Side-chain replacements in a minibinder against an OsmC family peroxiredoxin

The starting design was a helical minibinder of 75 residues, modelled against a bacterial OsmC family peroxiredoxin. Its second and third helices, two loops and part of its fourth helix lay against a largely helical target surface that mixed nonpolar and positively charged side chains. All structures and effects on binding described here were computed predictions, and none was measured.

Target sequence: MSSNSNSQVLAQIGKDGFTTKITAGSHSFNADEPISVGGKDLGPSPYDLLLSALGACTAMTLRMYSDRKKWEIDEITVHLIHNKEYDKDCEDCESSKAKIDKISRTIEIVGNLDSEKKERLLLIANKCPVHKTLHNTIKVETKITENKTN

Starting binder sequence: DGISRDEILALVEFLEANAEEEDASDVKLMRGLYGIGFSYSQMLTMFDAEDARILRKYLRQMPGSEQMMRILNAQ

Co-folded model of the target and the binder:
């Protein structure tokens, strides 16, 4: 058994369409694509899942922190939007322009909080581990195993 | 920071077994942060001086906590 701190996820796609079964620990669900790009819309898209990881980490961190401080917060909603934007520093290049991924995160709080507490929650949102992972260099190592035949 | 996930879990379990009722919310925070994936140093960035005092109180009681105490005191 690898370290107990390691996350493991399995994604399986068959011959038909984009619908992909995701298993994360003891949980399973589908990923897919919208109909507009040829999917069956049977689950979130890959980028929806990326935003979901950040959103969940943000919401959980804020809930844990505010509960510990005994701040009365009824609900925390994290809105996330992902856009690809062109890098203006490369607009004179004759080759393809580089795009930068931008995630906009907006936090809605239902509760009685003053501005100082809201500013503290903004600081705390930046401390969640998924946020930190996205702001660091990530190394993805890839290999393909031997072919299996029927 | 050189504190393993197993050591953080041991700290959380120690707190759950030994913490006084008045500190229960701090223990819940530590369990939650561990579950979300915070490292020990990341947890400490969430703490104010009162939080640090409470953690220090229990680290003094926990066998083998010297590196955790050293990191906490360096904050």
């Amino acid at each position: 058994m690898s370290s107990n701190s390691n996350s493991q996820v399995l994604a399986q796609i068959g011959k038909d369409g984009f619908t992909t079964k995701i298993t994360a620990g003891s949980h399973s669900f589908n990923a897919d694509e919208p109909i507009s790009v040829g999917g069956k819309d049977l689950g979130p898209s890959p980028y929806d899942l990326l935003l979901s990881a950040l959103g969940a980490c943000t919401a959980m961190t804020l809930r844990m922190y505010s509960d510990r401080k005994k701040w009365e917060i009824d609900e925390i909603t994290v809105h996330l939007i992902h856009n690809k934007e062109y890098d203006k520093d490369c607009e004179d290049c004759e080759s393809s322009k580089a795009k930068i991924d931008k995630i906009s995160r907006t936090i809605e709080i239902v509760g009685n909080l003053d501005s100082e507490k809201k500013e503290r929650l903004l600081l705390i949102a930046n401390k969640c581990p998924v946020h930190k992972t996205l702001h660091n260099t990530i190394k993805v190592e890839t290999k393909i195993t031997e072919n299996k035949t029927n | 920071d050189g504190i393993s996930r197993d050591e953080i879990l041991a700290l959380v379990e120690f707190l759950e077994a030994n913490a006084e009722e008045e500190d229960a919310s701090d223990v819940k925070l530590m369990r939650g942060l561990y579950g979300i994936g915070f490292s020990y140093s990341q947890m400490l960035t969430m703490f104010d001086a009162e939080d640090a005092r409470i953690l220090r109180k229990y680290l003094r009681q926990m066998p083998g906590s010297e590196q955790m105490m050293r990191i906490l005191n360096a904050q």

The binder's L29, I36, F38 and M46 covered a patch that included target M60, T61, M64, Y65, I124 and P129. Beside it, binder D26, D48 and D51 formed salt bridges with the target's R68 and K69. Each mutant was made from the current lead, the best design up to that point, and compared with it.

M46S shortened a methionine in the binder's third helix that rested against target Y65, I124 and K127. By the model's reckoning, the mutant was a weaker binder than the starting design. It could not be placed reliably on the target, so its contacts were uncertain, but a small polar serine probably could not fill the space the methionine had occupied.

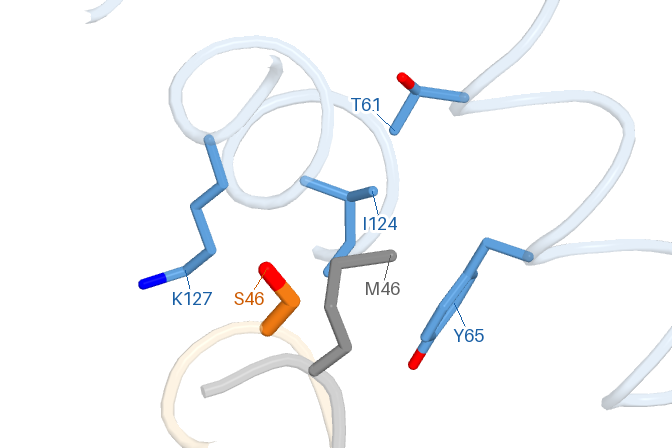
M46S with target T61, Y65, I124 and K127, showing the old side chain in gray, the new one in orange and target residues in blue. Only one of the repeated predictions is pictured each time, with dashes for its possible hydrogen bonds; the text goes by what most predictions agree on, which may be fewer bonds.

R5Q replaced an arginine in the first helix that only grazed target S5. The mutant was expected to bind as well as the starting design, which remained the lead. The glutamine made no lasting contact, suggesting that the arginine had contributed little.

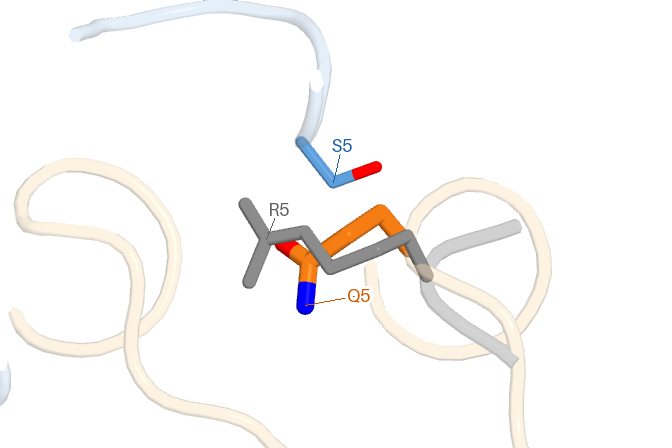
R5Q near target S5.

D26F put an aromatic ring in the second helix, in place of an aspartate that formed a salt bridge with target R68. The replacement was predicted to be highly beneficial for binding, and the mutant became the current lead. F26 lay against R68, and binder I36 gained a contact with target T61. Arginine offers a flat guanidinium group and a short hydrocarbon chain, and a ring covering them may have been worth more than an ion pair competing with water.

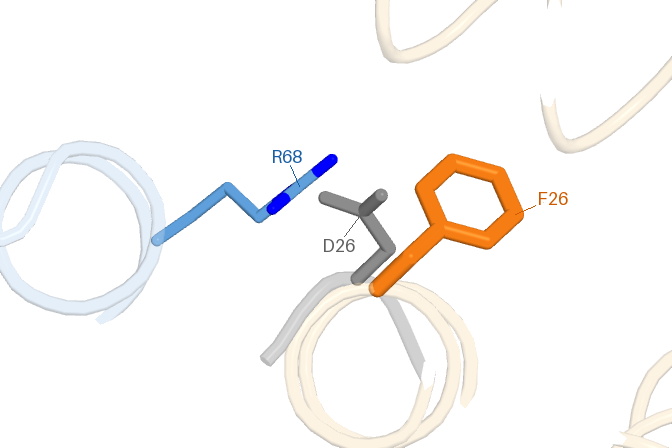
D26F beside target R68.

R5D reversed the charge of binder R5, which in this lead brushed target N4. Predicted recognition of the target was intact, and the lead did not change. The aspartate touched target S5 and formed a hydrogen bond with it, but contacts so near the end of the target chain apparently counted for little.

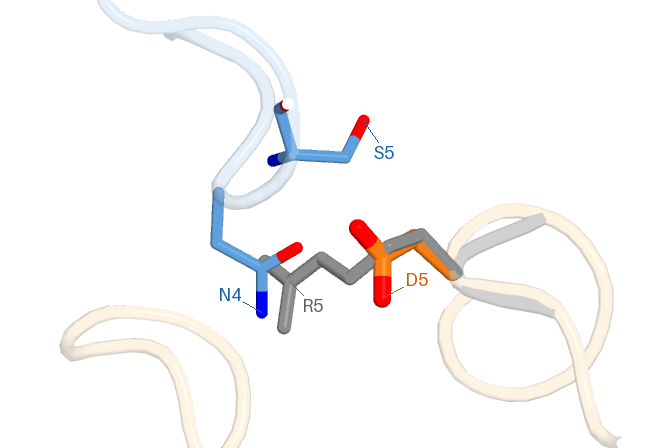
R5D near target N4 and S5.

D51R reversed a charge in the fourth helix, where the aspartate paired with target R68. The model rated this mutant a far weaker binder than the current lead and found no dependable binding arrangement for it. The replacement probably both removed a salt bridge and set a positive charge against an already positive surface.

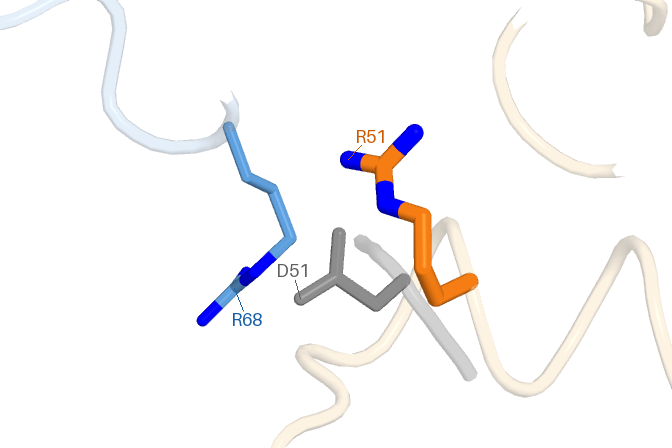
D51R with target R68.

G32D added a side chain where a glycine in the second helix lightly touched target M64. The mutant was expected to bind less tightly than the current lead. The aspartate pressed against M64, while binder I36 traded target T61 for P129. Holding a carboxylate against a nonpolar methionine likely cost more in lost hydration than the contact returned.

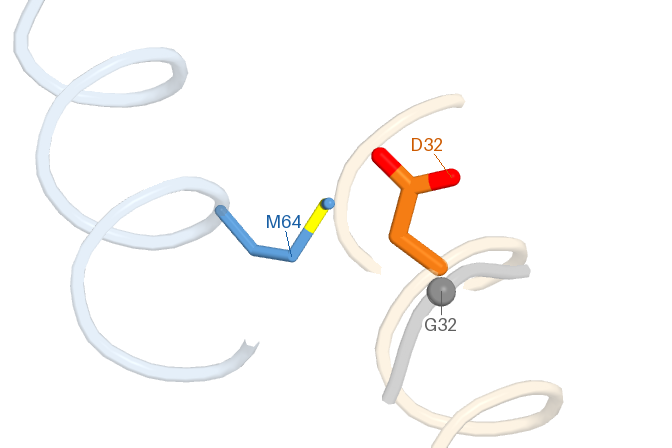
G32D beside target M64.

T45E replaced a threonine in the third helix that leaned on target K127. It was judged likely to be neutral for binding and was not kept. The glutamate retained that contact and added a salt bridge to target K132, and binder I36 again moved from T61 to P129. The cost of desolvating and ordering flexible side chains may have cancelled the new attraction.

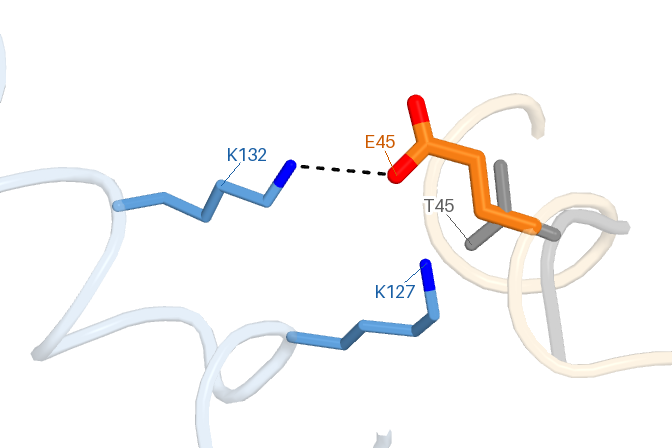
T45E with target K127 and K132.

R5T placed a short, branched side chain where the binder's arginine skimmed target N4. In the model, the mutant was as good a binder as the current lead, which was retained. The threonine found no steady partner, consistent with a position at the fringe of the interface.

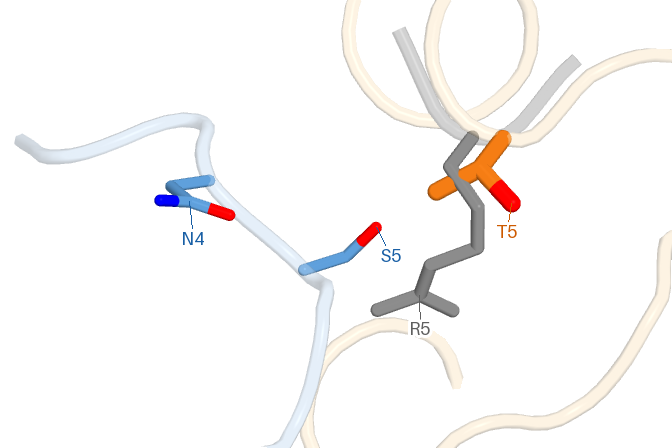
R5T near target N4 and S5.

L29Y enlarged a leucine in the second helix that sat against target M64 and R68. The mutant was expected to bind more tightly and became the current lead, now D26F/L29Y. The tyrosine kept both contacts and also reached target Y65, and this wider coverage plausibly explained the gain. Elsewhere, binder T45 lost its contact with K127 and I36 exchanged T61 for P129, a shift also seen in weaker and neutral mutants.

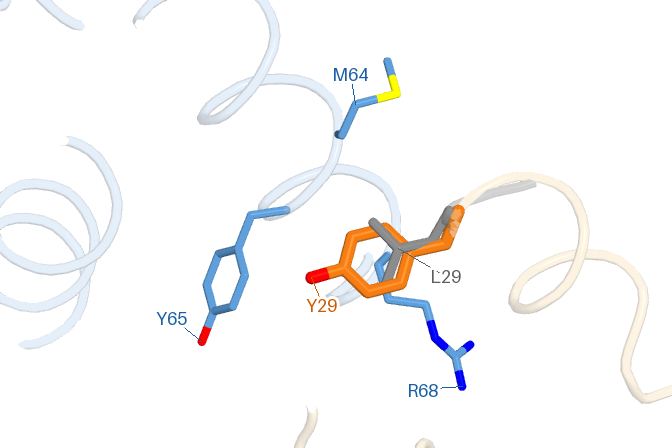
L29Y with target M64, Y65 and R68.

S25W put a tryptophan in place of a second-helix serine that was hydrogen-bonded to target R68. The prediction was that this would be detrimental to binding. The tryptophan settled against target K70 instead, and neighbouring binder F26 lost its hold on R68. The bulky ring seemed to have disturbed the arrangement around that arginine.

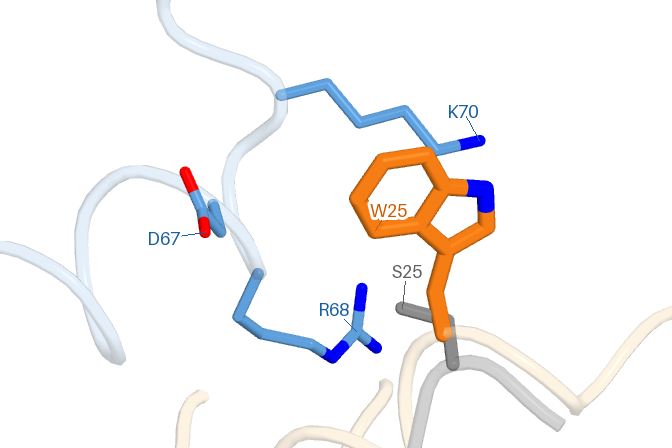
S25W with target D67, R68 and K70.

F38L trimmed a binder loop residue whose ring contacted target T61, K127, C128 and P129. Modelled recognition of the target was much poorer. The leucine reached only P129 and binder I36 lost target M60, although binder T45 gained a hydrogen bond to K127. Leucine is also hydrophobic, so the site probably needed the size and flat shape of the ring.

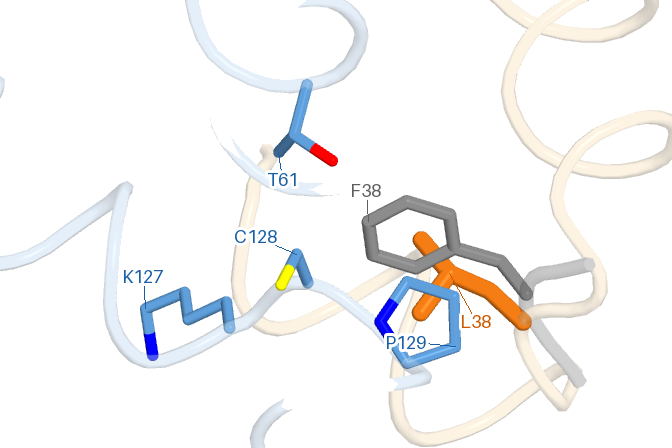
F38L with target T61, K127, C128 and P129.

S25D gave a negative charge to the binder position whose serine hydrogen-bonded to target R68. By the model's estimate, the mutant matched the current lead, and the serine stayed. The aspartate formed a salt bridge with target K70, apparently an even exchange of polar contacts. Unlike tryptophan, it left the contact between F26 and R68 in place.

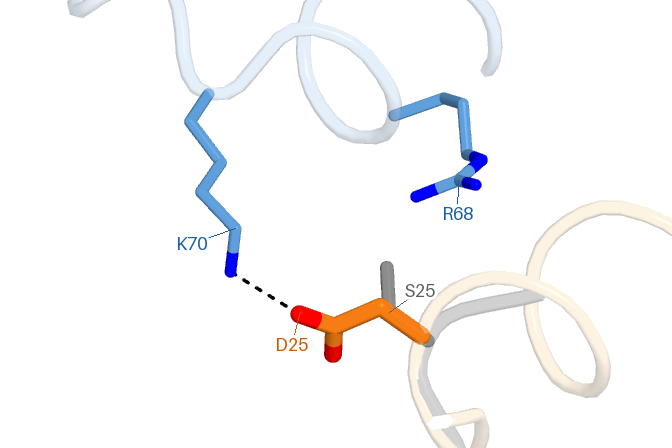
S25D with target R68 and K70.

F26Q swapped the binder ring lying on target R68 for a polar amide. The mutant was expected to bind less tightly than the current lead. The glutamine still touched R68 and added a hydrogen bond to it, while binder I36 returned from P129 to T61. With both aspartate and glutamine ranking below phenylalanine, this position appeared to favor a broad nonpolar face over polar pairing.

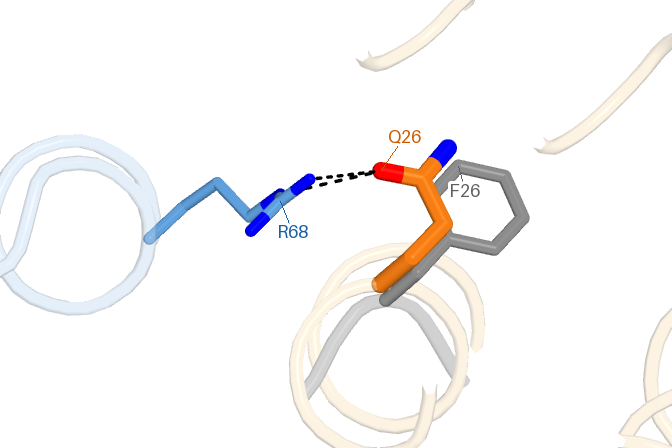
F26Q beside target R68.

D6T removed a first-helix charge that made only glancing contact with target S5. It was predicted to be neutral for binding and was not carried forward. The threonine had no persistent contact, so position 6 looked as peripheral as its neighbour.

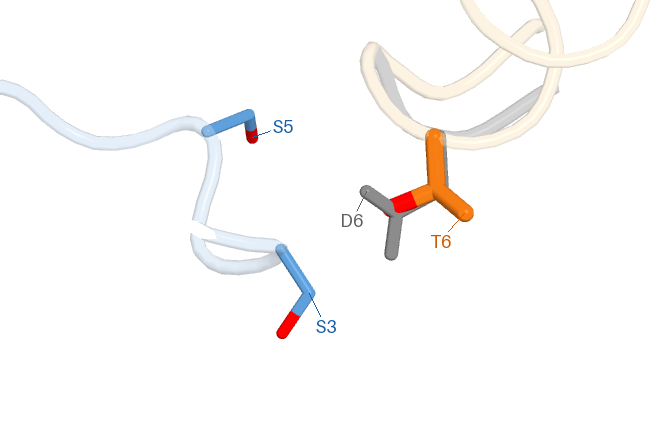
D6T near target S3 and S5.

D51Q exchanged the binder aspartate paired with target R68 for a longer, neutral side chain. Computed recognition of the target was far poorer. The glutamine rested on R68 without a salt bridge, the binder shifted on the target, and both S25 and F26 lost their contacts with R68. The aspartate's charge may therefore have helped position the arginine for its other partners.

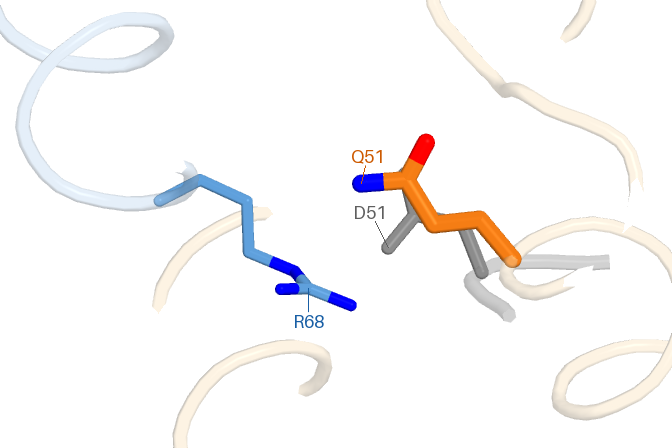
D51Q with target R68.

D51A cut the same salt-bridging aspartate back to a methyl group. The model ranked the mutant a weaker binder than the current lead. The alanine scarcely reached R68, and S25 and F26 again lost it. However, binder D48 and E50 formed salt bridges to R68, and T45 gained a backbone hydrogen bond with target K127. These substitutes might explain why the loss was smaller than with glutamine or arginine.

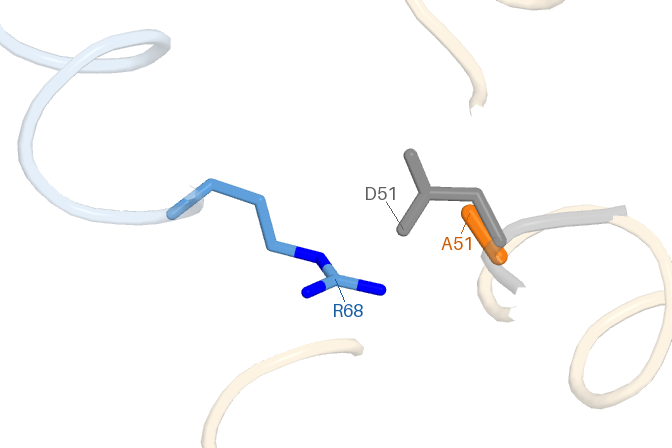
D51A with target R68.

Y29I replaced the binder tyrosine spanning target M64, Y65 and R68 with a branched aliphatic residue. The mutant was expected to bind far less tightly than the current lead. Isoleucine kept M64 and R68 but missed Y65, as leucine had, which supported the value of the ring's reach. The contacts alone did not explain why the loss was so large.

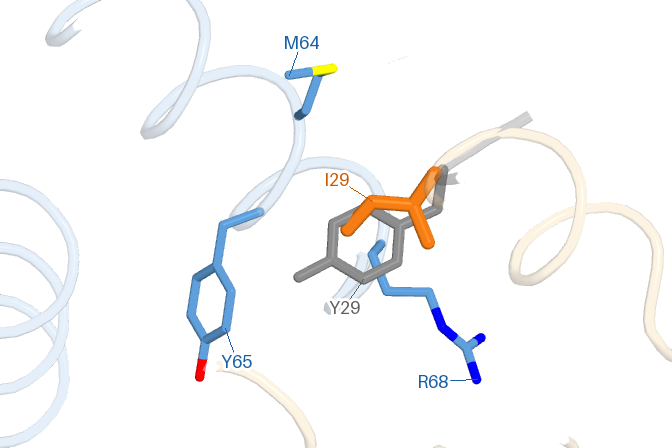
Y29I with target M64, Y65 and R68.

D6L put a hydrophobic side chain where the binder's aspartate brushed target S5. It was judged likely to be neutral for binding, and the lead stood. Like threonine, leucine made no stable contact there, probably because little target surface lay within reach.

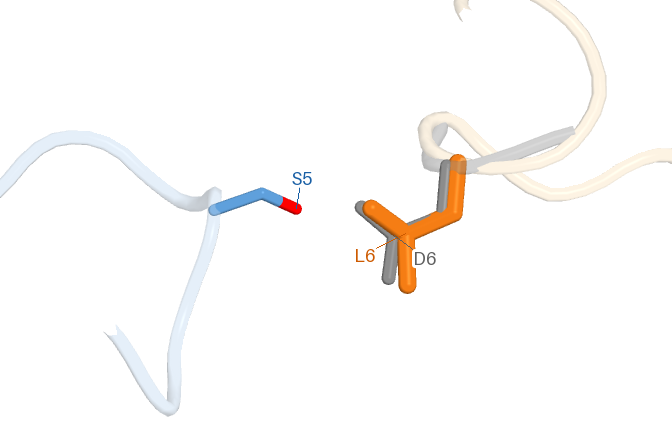
D6L near target S5.

The best design overall was D26F/L29Y, which was predicted to bind far better than the starting design and had a confidently modelled interface.

Final binder sequence: DGISRDEILALVEFLEANAEEEDASFVKYMRGLYGIGFSYSQMLTMFDAEDARILRKYLRQMPGSEQMMRILNAQ

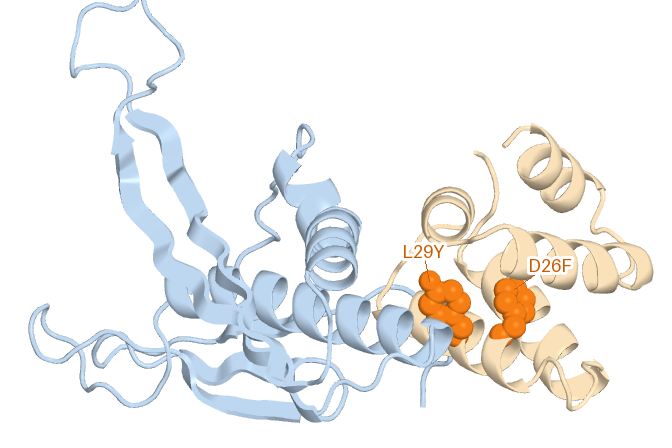
The final complex, with the target in pale blue, the binder in pale orange and the D26F/L29Y side chains as orange spheres.

Taken together, the predictions favored a binder that surrounded target R68. That meant an aromatic ring at binder position 26, a tyrosine at 29 that also covered target M64 and Y65, an aspartate at 51 for the salt bridge, and a small polar residue, serine or aspartate, at 25. On the adjoining patch they favored phenylalanine at 38, against target T61, K127, C128 and P129, and a long nonpolar side chain such as methionine at 46. Binder I36 on target M60 and P129, and binder D48 paired with target K69, completed the interface, though neither was varied.

The predictions argued against removing or reversing the charge at 51, shrinking the side chains at 29, 38 or 46, and placing a polar residue at 26, a bulky ring at 25 or an acid at 32. Replacements at 5 and 6, and an extra salt bridge from 45, brought no predicted gain.